Side-chain swaps in an antibody Fv against a nuclear transport factor 2 family protein

The target is a nuclear transport factor 2 family protein from Acidimicrobiia: MGETIMEHPHVAILRTVVNAFRERDWDTVYQYWTDDLVIHYDGASPVAGSYRGRDEIMTMMNKIDDLTDGTFQVEIHDILGNDEHGIILYHEHAVRNGRRFDWNQIGIYHFRDGKFSEVWLHPTNQAEFDEFMSEPKEAHQ

The starting Fv, numbered sequentially along each chain: VH: QVQLKESGPGLVAPSQSLSITCTVSGFSHFFVSDNWIRQPPGKGLEWLGMIRSSGSAYYNSALKSRLSITKDNSKSQVFLKMNSLQTDDTARYYCARTFHIFDPRVLEDYWGQGTLVTVSA VL: DIQMTQTTSSLSASLGDRVTISCRASHDVDYYLNWYQQKPDGTLKLLIYYADNLHSGVPSRFSGSGSGTDYSLTISNLEQEDVATYFCQQRVTEPRTFGGGTKLEIK

Structure prediction before any mutation:
């Protein structure tokens, strides 16, 4: 009988939420958020700061989309986790003012009762990410 | 599932303003852009502008001074206003909603059937 | 603004043929390139997005390719229902400009 390898429950939850996000299944996404979830976006970019609860977090995500003209792309490289933490390793890019910039990002997840309670998002090349995201949008519409 | 329908005036006199409403059903208002496109008879498609979930609006630079795009999410409606109409603004006007979510393999795009607007004296 | 050029404005082919429609951008669009089909009744739908991804429900005889400024839509095994005008659109920046269109007819 073949051995079934079970991933850590927190890894399974992260994978479930990622897939639900891709499918626009917001009910499932929010099921895994605590009511007081805080997401910290590190650095000095226009999206840097701490966002508490659904409305602030979704506003931050839509701001990223607006700043990047709908070109912000996220690829998940790996999902790791244990009893206390989840880690998502991302590769991301966007195009702003006709220029593409690629970076890696680390997402660190705390859990409470199987839900995200606090998240830290850290671009690994922070200074360049901050500069890229802070460039004024050119006015040629 | 997802449906878009344009509602507009049909016939408009020159120098007047155009107002078109796009009603969107069966779709979330997160991570969307609502686009307006027109097609004059026998010609190609011209992108007029869009409004994102954030509320930011963007316009075709050649038409920007005459355009306004707004929305009311509580009514699931997107509005196009175009001022100072001329006969060459006669076209079929479409609304289209694009869902895009941080993954190049995930995009959905839905169009209304379009509404004909004739600018004539 | 990024100009999108489809140099072939109309194309005539036979059932079963393989046809390729070209689209050139004035600037690099980094795969943010969509292909749309407009049927004779005016109905528009997305065929290909992000240069080479098939939209839901699109037959596999449609494919996209390209990079940088040069992109193509290929229809293999042409069918009568493929009679339409095909538009490319860049989505890398605003305004989200369209190509001029290529009208495909069956001989």
């Amino acid at each position: 009988m073949g051995e079934t390898i079970m991933e850590h429950p927190h890894v399974a939850i992260l994978r479930t939420v990622v897939n639900a996000f891709r499918e626009r299944d917001w009910d499932t996404v929010y099921q895994y958020w605590t009511d007081d979830l805080v997401i910290h976006y590190d650095g000095a970019s226009p999206v840097a700061g701490s966002y508490r609860g659904r409305d602030e977090i979704m506003t931050m995500m839509n701001k990223i989309d607006d700043l990047t003209d709908g070109t912000f792309q996220v690829e998940i490289h790996d999902i790791l986790g244990n009893d206390e933490h989840g880690i998502i390793l991302y590769h991301e890019h966007a195009v702003r003012n006709g220029r593409r910039f690629d970076w890696n990002q680390i997402g660190i997840y705390h859990f409470r009762d199987g839900k995200f309670s606090e998240v830290w998002l850290h671009p690994t090349n922070q200074a360049e990410f901050d500069e890229f995201m802070s460039e004024p949008k050119e006015a040629h519409q | 599932q997802v449906q878009l329908k344009e509602s507009g005036p049909g016939l408009v006199a020159p120098s007047q303003s155009l107002s078109i409403t796009c009603t969107v059903s069966g779709f979330s208002h997160f991570f969307v852009s609502d686009n307006w496109i027109r097609q004059p008879p026998g010609k190609g498609l011209e992108w007029l502008g869009m409004i994102r979930s954030s509320g930011s609006a963007y316009y075709n630079s050649a038409l920007k001074s005459r355009l306004s795009i707004t929305k009311d999410n509580s009514k699931s409606q997107v509005f196009l206003k175009m001022n100072s109409l001329q006969t060459d603004d006669t076209a079929r006007y479409y609304c289209a909603r694009t869902f895009h979510i941080f993954d190049p393999r995930v995009l959905e795009d839905y169009w209304g059937q379009g509404t004909l607007v004739t600018v004539s004296a | 603004d990024i100009q999108m050029t489809q140099t072939t404005s109309s194309l005539s082919a036979s059932l079963g043929d393989r046809v390729t429609i070209s689209c050139r951008a004035s600037h690099d669009v980094d795969y943010y390139l969509n292909w749309y089909q407009q049927k004779p009744d005016g109905t528009l739908k997305l065929l290909i997005y992000y240069a080479d991804n098939l939209h839901s429900g699109v037959p596999s005889r449609f494919s996209g390719s390209g990079s940088g400024t040069d992109y193509s839509l290929t229809i293999s095994n042409l069918e009568q229902e493929d009679v339409a005008t095909y538009f490319c659109q860049q989505r890398v920046t605003e305004p989200r400009t369209f190509g001029g269109g290529t009208k495909l007819e069956i001989k």

All structures here are computed models, and the binding outcomes are predictions drawn from them, not measurements.

Heavy-chain S56L and E108G with light-chain R91Y are likely, relative to the starting design, very detrimental to binding. Heavy-chain Ser56 hydrogen-bonds to target Asp66 and Glu108 forms a salt bridge with target Arg24, while light-chain Arg91 only grazes the target. Leucine and glycine cannot make those side-chain bonds, but the variant has no reliable pose and no single swap can be blamed.

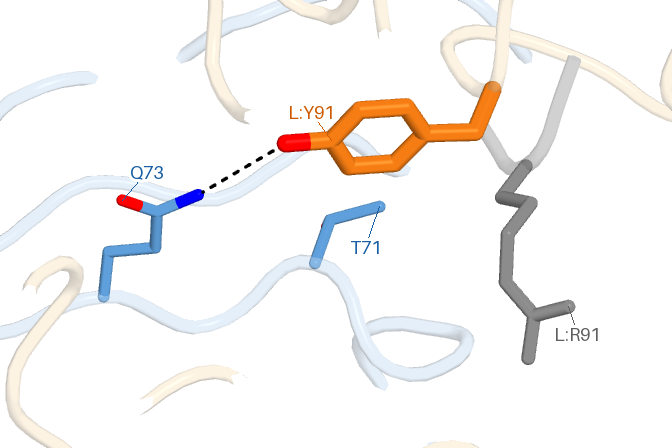
Light-chain R91Y near target Thr71 and Gln73, with the old side chain gray, the new one orange and target residues blue. Each close-up shows one of several predicted models, with close polar atoms joined by dashes; a bond that most other predictions lack is treated as absent in the text.

It seems that heavy-chain F99L, placed in the starting design, is favorable to predicted binding. In CDR-H3, Phe99 packs against target Arg24 and Trp26, whereas leucine keeps only Arg24. Heavy-chain Phe30 and His100 gain backbone hydrogen bonds to that arginine, so the smaller side chain may let the loops settle better. This variant becomes the current lead.

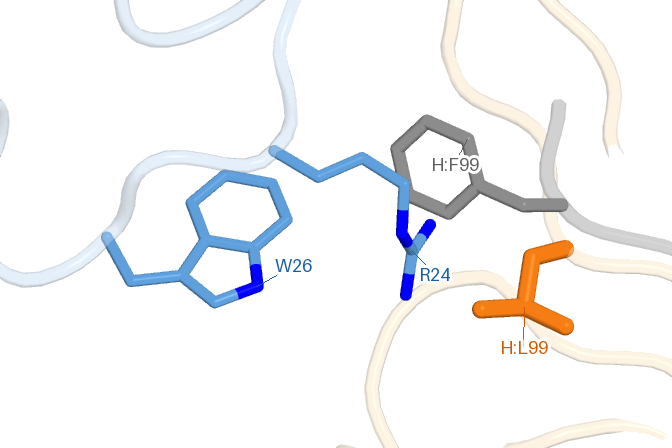
Heavy-chain F99L beside target Arg24 and Trp26.

The modeled interface for heavy-chain H100Y is likely better than that of the current lead. His100 bonds to target Arg24 and Asp65. Tyrosine trades these for a hydrogen bond to the backbone of target Phe72, perhaps through its longer reach, and light-chain Tyr32 and Tyr50 gain contacts with target Gln73. The swap is carried forward.

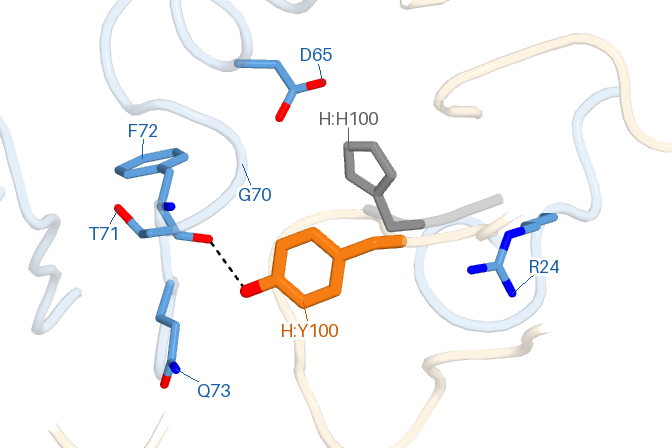
Heavy-chain H100Y with target Arg24, Asp65 and Gly70 through Gln73.

Heavy-chain S28H, S53T and Y58P together make for a much worse predicted binder. Position 28 has no steady contact either way, and Thr53 packs more closely on target Asn62. Proline gives up the Tyr58 hydrogen bond to target Lys137, and heavy-chain Arg52, Ser56 and Tyr100 each lose a hydrogen bond. A distorted CDR-H2 is plausible, though the swaps are not separated.

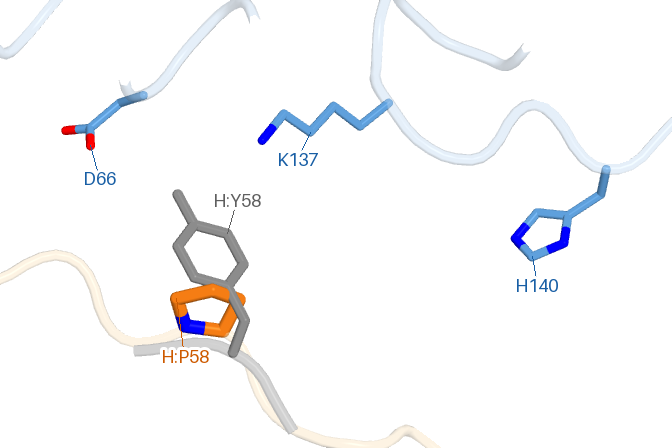
Heavy-chain Y58P near target Asp66, Lys137 and His140.

For the variant with heavy-chain P104D and R105P and light-chain Y32F, predicted affinity declines sharply. In the current lead, heavy-chain Pro104 rests on target Gln73, Arg105 lies near the like-charged target Arg22, and light-chain Tyr32 bonds to target Thr71, Gln73 and His93. Moving a proline could reshape CDR-H3, but no dependable pose emerges to show it.

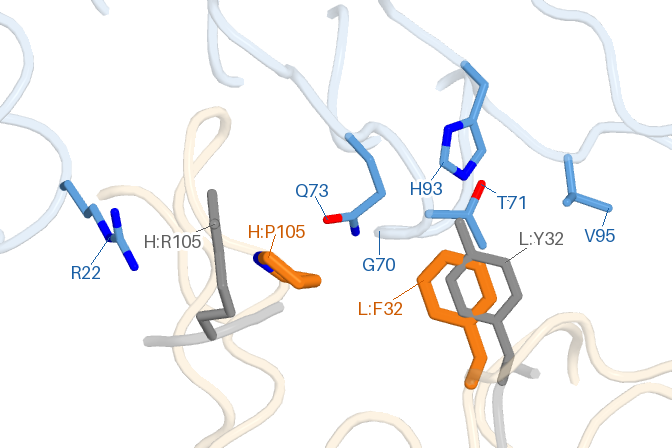
Light-chain Y32F and heavy-chain R105P with target Arg22, Thr71, Gln73 and His93.

Heavy-chain R52K is likely very detrimental to binding relative to the current lead. From CDR-H2, Arg52 forms salt bridges with target Asp65 and Asp66 and a hydrogen bond to the Asp69 backbone. Lysine engages only Asp65. Charge alone appears insufficient, probably because this acidic patch suits the broad guanidinium group, which can donate several hydrogen bonds at once.

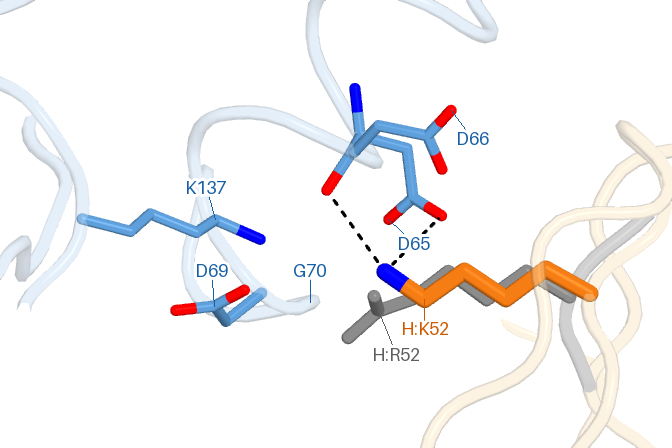
Heavy-chain R52K facing target Asp65, Asp66 and Asp69.

It seems that heavy-chain S54K, L99A and F102W together are strongly unfavorable to predicted binding. Ser54 bonds to target Asp66, Leu99 lies against target Arg24, and Phe102 sits among target Phe21, Met61, Asp65, Phe72 and Val74. Tryptophan may crowd that pocket and alanine may leave a gap, but the model finds no trustworthy pose to distinguish the causes.

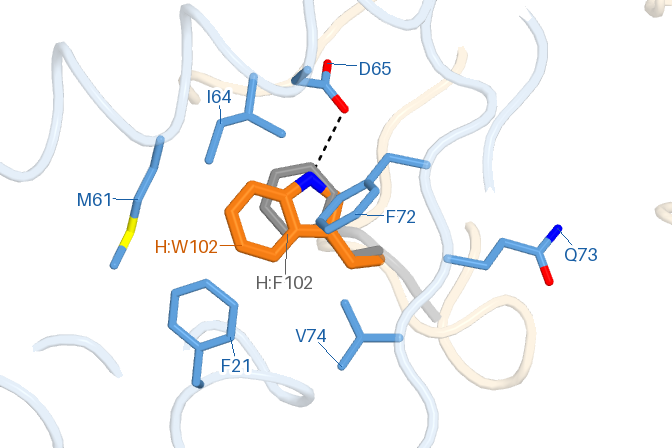
Heavy-chain F102W among target Phe21, Met61, Phe72 and Val74.

The modeled interface for heavy-chain F30Y and Y100N with light-chain Y32S is likely far worse than that of the current lead. Heavy-chain Tyr30 keeps target Trp26 and adds Met58, while Asn100 bonds to the backbone of target Gly70 instead of Phe72. Light-chain Ser32 loses all the tyrosine's steady contacts, and nearby Asp30 loses its salt bridge to target Arg100. Removing two rings may cost more than the added packing returns.

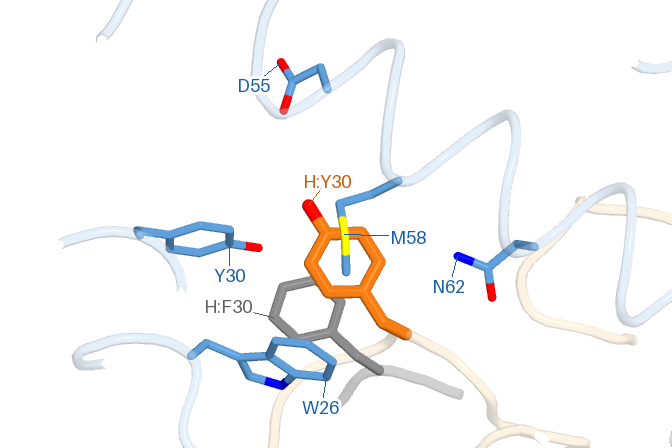
Heavy-chain F30Y near target Trp26 and Met58.

Light-chain A51S makes for an essentially unchanged predicted binder. Neither residue at this CDR-L2 position has a steady target contact, so the added hydroxyl appears to have nothing to engage. Alanine stays.

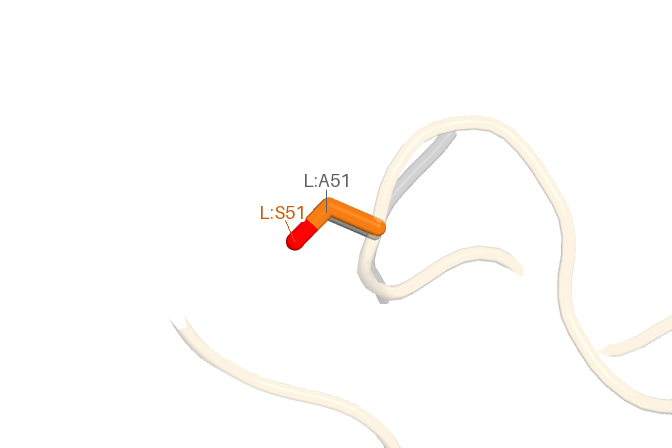
Light-chain A51S, with no target residue close enough to draw.

For the heavy-chain L99R variant, predicted affinity falls steeply. Leu99 packs against target Arg24 and bonds to it through the backbone, whereas the arginine variant has no reliable pose. A long, positive side chain beside a target arginine probably brings both repulsion and crowding.

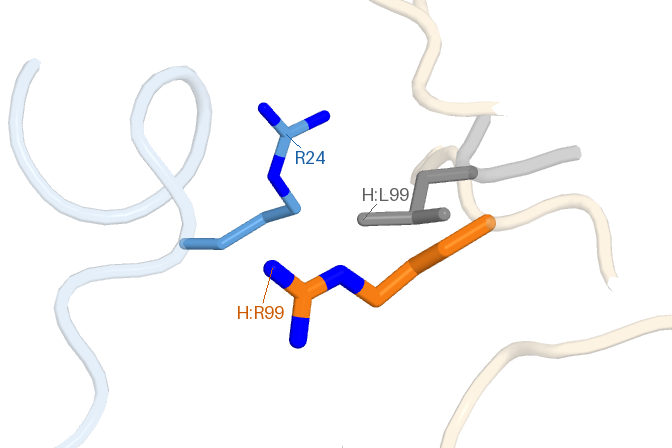
Heavy-chain L99R next to target Arg24.

Heavy-chain F102N is likely very harmful to binding compared with the current lead. Phe102 fills the largely hydrophobic pocket of target Phe21, Met61, Phe72 and Val74 and pairs backbone to backbone with Val74. With asparagine the model cannot place the binder with confidence, suggesting that a small polar group cannot replace this anchor.

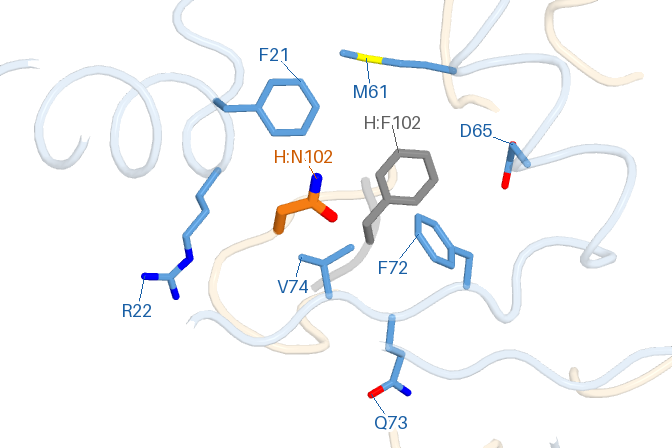
Heavy-chain F102N, laid onto the earlier design's pose, with target Phe21, Met61, Phe72 and Val74.

It seems that light-chain E94R, placed in the current lead, is inconsequential for predicted binding. In CDR-L3, Glu94 lies against the like-charged target Asp69. Arginine makes a salt bridge there but also approaches target Lys137, so one repulsion may simply replace another. The swap is not kept.

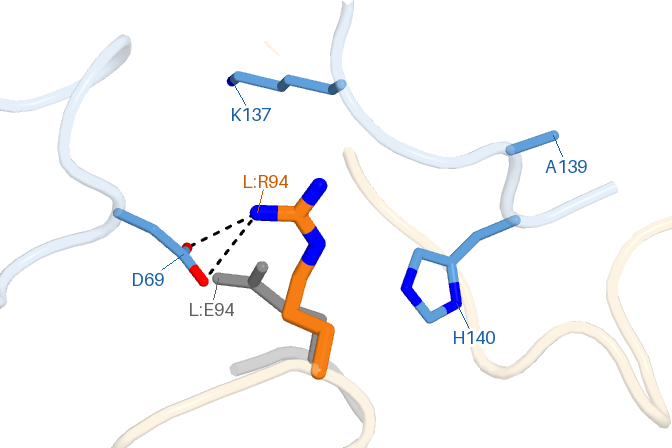
Light-chain E94R with target Asp69 and Lys137.

The modeled interface for light-chain Y32F alone is likely about equal to that of the current lead. Phenylalanine loses the hydrogen bonds to target Thr71, Gln73 and His93 but still packs on Thr71. The hydroxyl thus seems dispensable, and this swap by itself does not explain the earlier decline alongside heavy-chain P104D and R105P. Tyrosine stays.

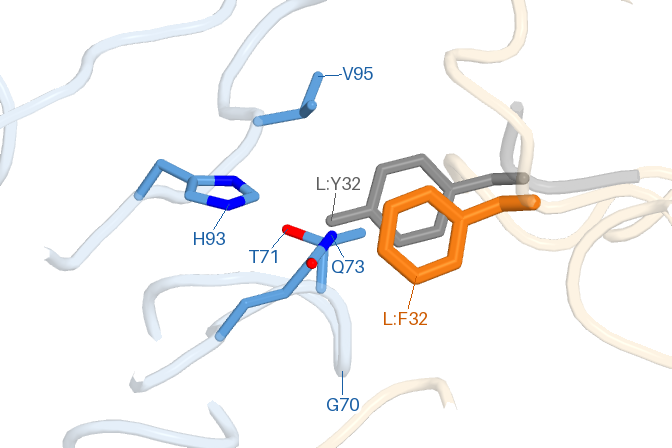
Light-chain Y32F beside target Thr71, Gln73 and His93.

Heavy-chain F102Y makes for a much worse predicted binder. Tyrosine keeps the contacts with target Phe21, Phe72 and Val74 and adds a hydrogen bond to the Met61 backbone, but no longer packs on Met61 or Asp65. The new bond may not repay the cost of burying a hydroxyl, which fits a pocket that prefers an unadorned nonpolar ring.

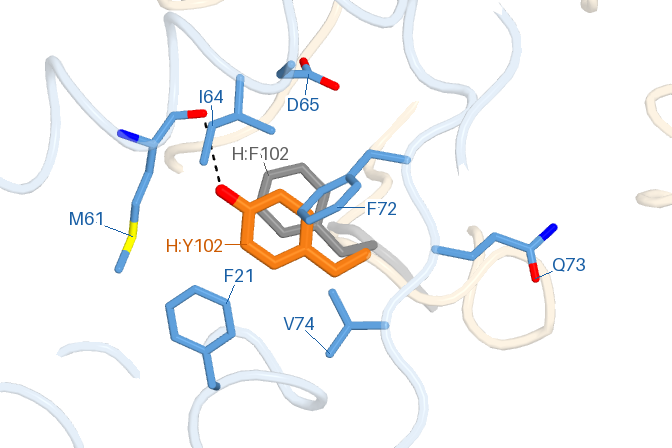
Heavy-chain F102Y among target Phe21, Met61, Asp65, Phe72 and Val74.

For the heavy-chain P104F variant, predicted affinity drops markedly. Pro104 packs on target Gln73, while phenylalanine lies against target Arg22 and makes a backbone bond with Val74. Heavy-chain Tyr100 loses its bond to target Phe72, and Phe31 its packing on target Met58. Proline may hold CDR-H3 in a shape that serves the other contacts.

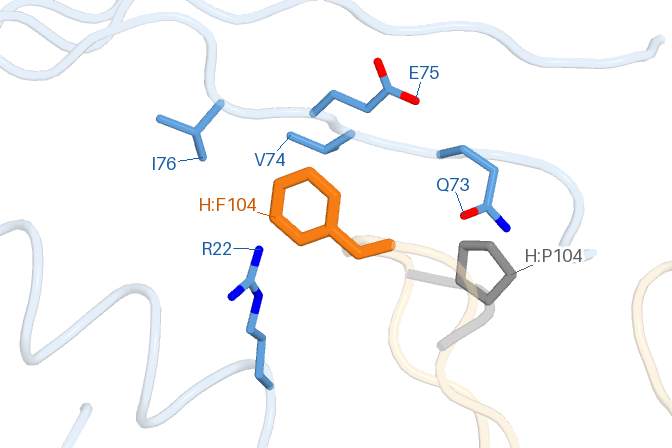
Heavy-chain P104F, with the old binder laid onto the new pose, near target Arg22, Gln73 and Val74.

Heavy-chain F31L with light-chain T93S and E94S is likely beneficial for binding relative to the current lead. In CDR-H1, Phe31 packs on target Trp26, Met58 and Met61. Leucine keeps Met61, reaches Phe21 and Asp65, and makes a backbone bond to Asn62, while heavy-chain Phe30 gains packing on target Met61 and Asn62. Light-chain Ser93 only brushes target Asp69, but Ser94 replaces a repulsion with hydrogen bonds to it. Either region could account for the gain, and all three swaps are carried forward.

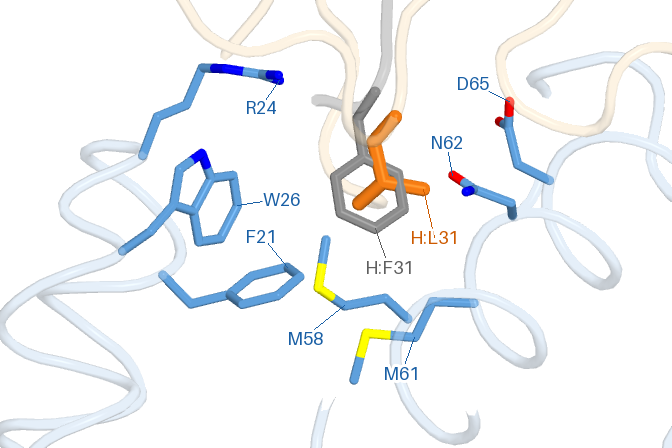
Heavy-chain F31L with target Phe21, Trp26, Met58, Met61, Asn62 and Asp65.

It seems that heavy-chain L31H and R52N with light-chain S93R are strongly unfavorable to predicted binding. Heavy-chain Leu31 packs on target Phe21 and Met61, Arg52 now forms salt bridges with target Asp65 and Asp69, and light-chain Ser93 makes little contact. The variant has no dependable pose. Losing the arginine is a plausible cause given the lysine result, but it is not isolated here.

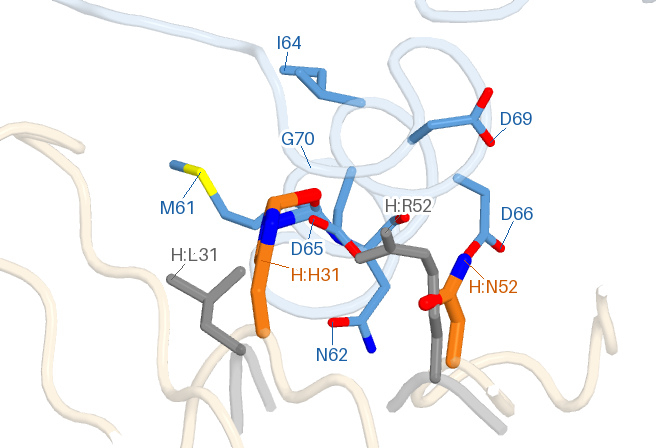
Heavy-chain L31H and R52N near target Met61, Asn62, Asp65, Asp66 and Asp69.

The best design overall carries heavy-chain F31L, F99L and H100Y and light-chain T93S and E94S. Its interface is modeled with confidence, and it is predicted to bind far better than the starting Fv: VH: QVQLKESGPGLVAPSQSLSITCTVSGFSHFLVSDNWIRQPPGKGLEWLGMIRSSGSAYYNSALKSRLSITKDNSKSQVFLKMNSLQTDDTARYYCARTLYIFDPRVLEDYWGQGTLVTVSA VL: DIQMTQTTSSLSASLGDRVTISCRASHDVDYYLNWYQQKPDGTLKLLIYYADNLHSGVPSRFSGSGSGTDYSLTISNLEQEDVATYFCQQRVSSPRTFGGGTKLEIK

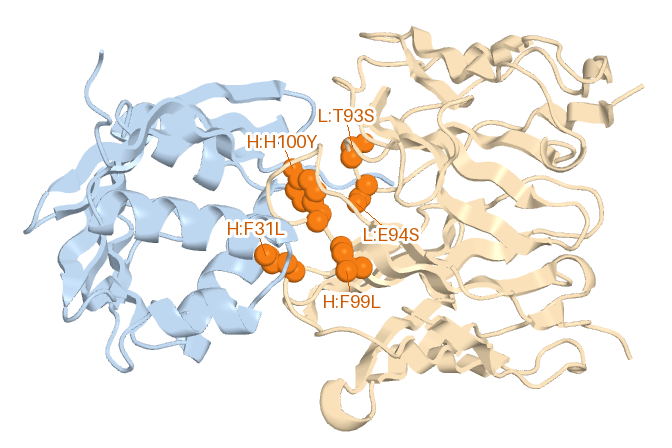
The whole final complex, with the target pale blue, the binder pale orange and side chains that differ from the start as orange spheres.

Against this target, the predictions favor phenylalanine at heavy-chain 102, in the pocket of target Phe21, Met61, Phe72 and Val74, and arginine at heavy-chain 52, facing target Asp65, Asp66 and Asp69. Even the close substitutes tyrosine and lysine, respectively, fare much worse. Elsewhere in CDR-H3 they favor a medium nonpolar residue at 99 against target Arg24, tyrosine at 100 reaching the target Phe72 backbone, and proline at 104. A positive charge at 99, a polar group at 102 and a bulky ring at 104 are best avoided.

Less certainly, because these swaps come as a group, the predictions favor leucine at heavy-chain 31 against the target's helices and serines at light-chain 93 and 94 near target Asp69. Light-chain 32 accepts either tyrosine or phenylalanine against target Thr71. An added salt bridge or hydrogen bond does not by itself promise better predicted binding, especially when it disturbs existing packing.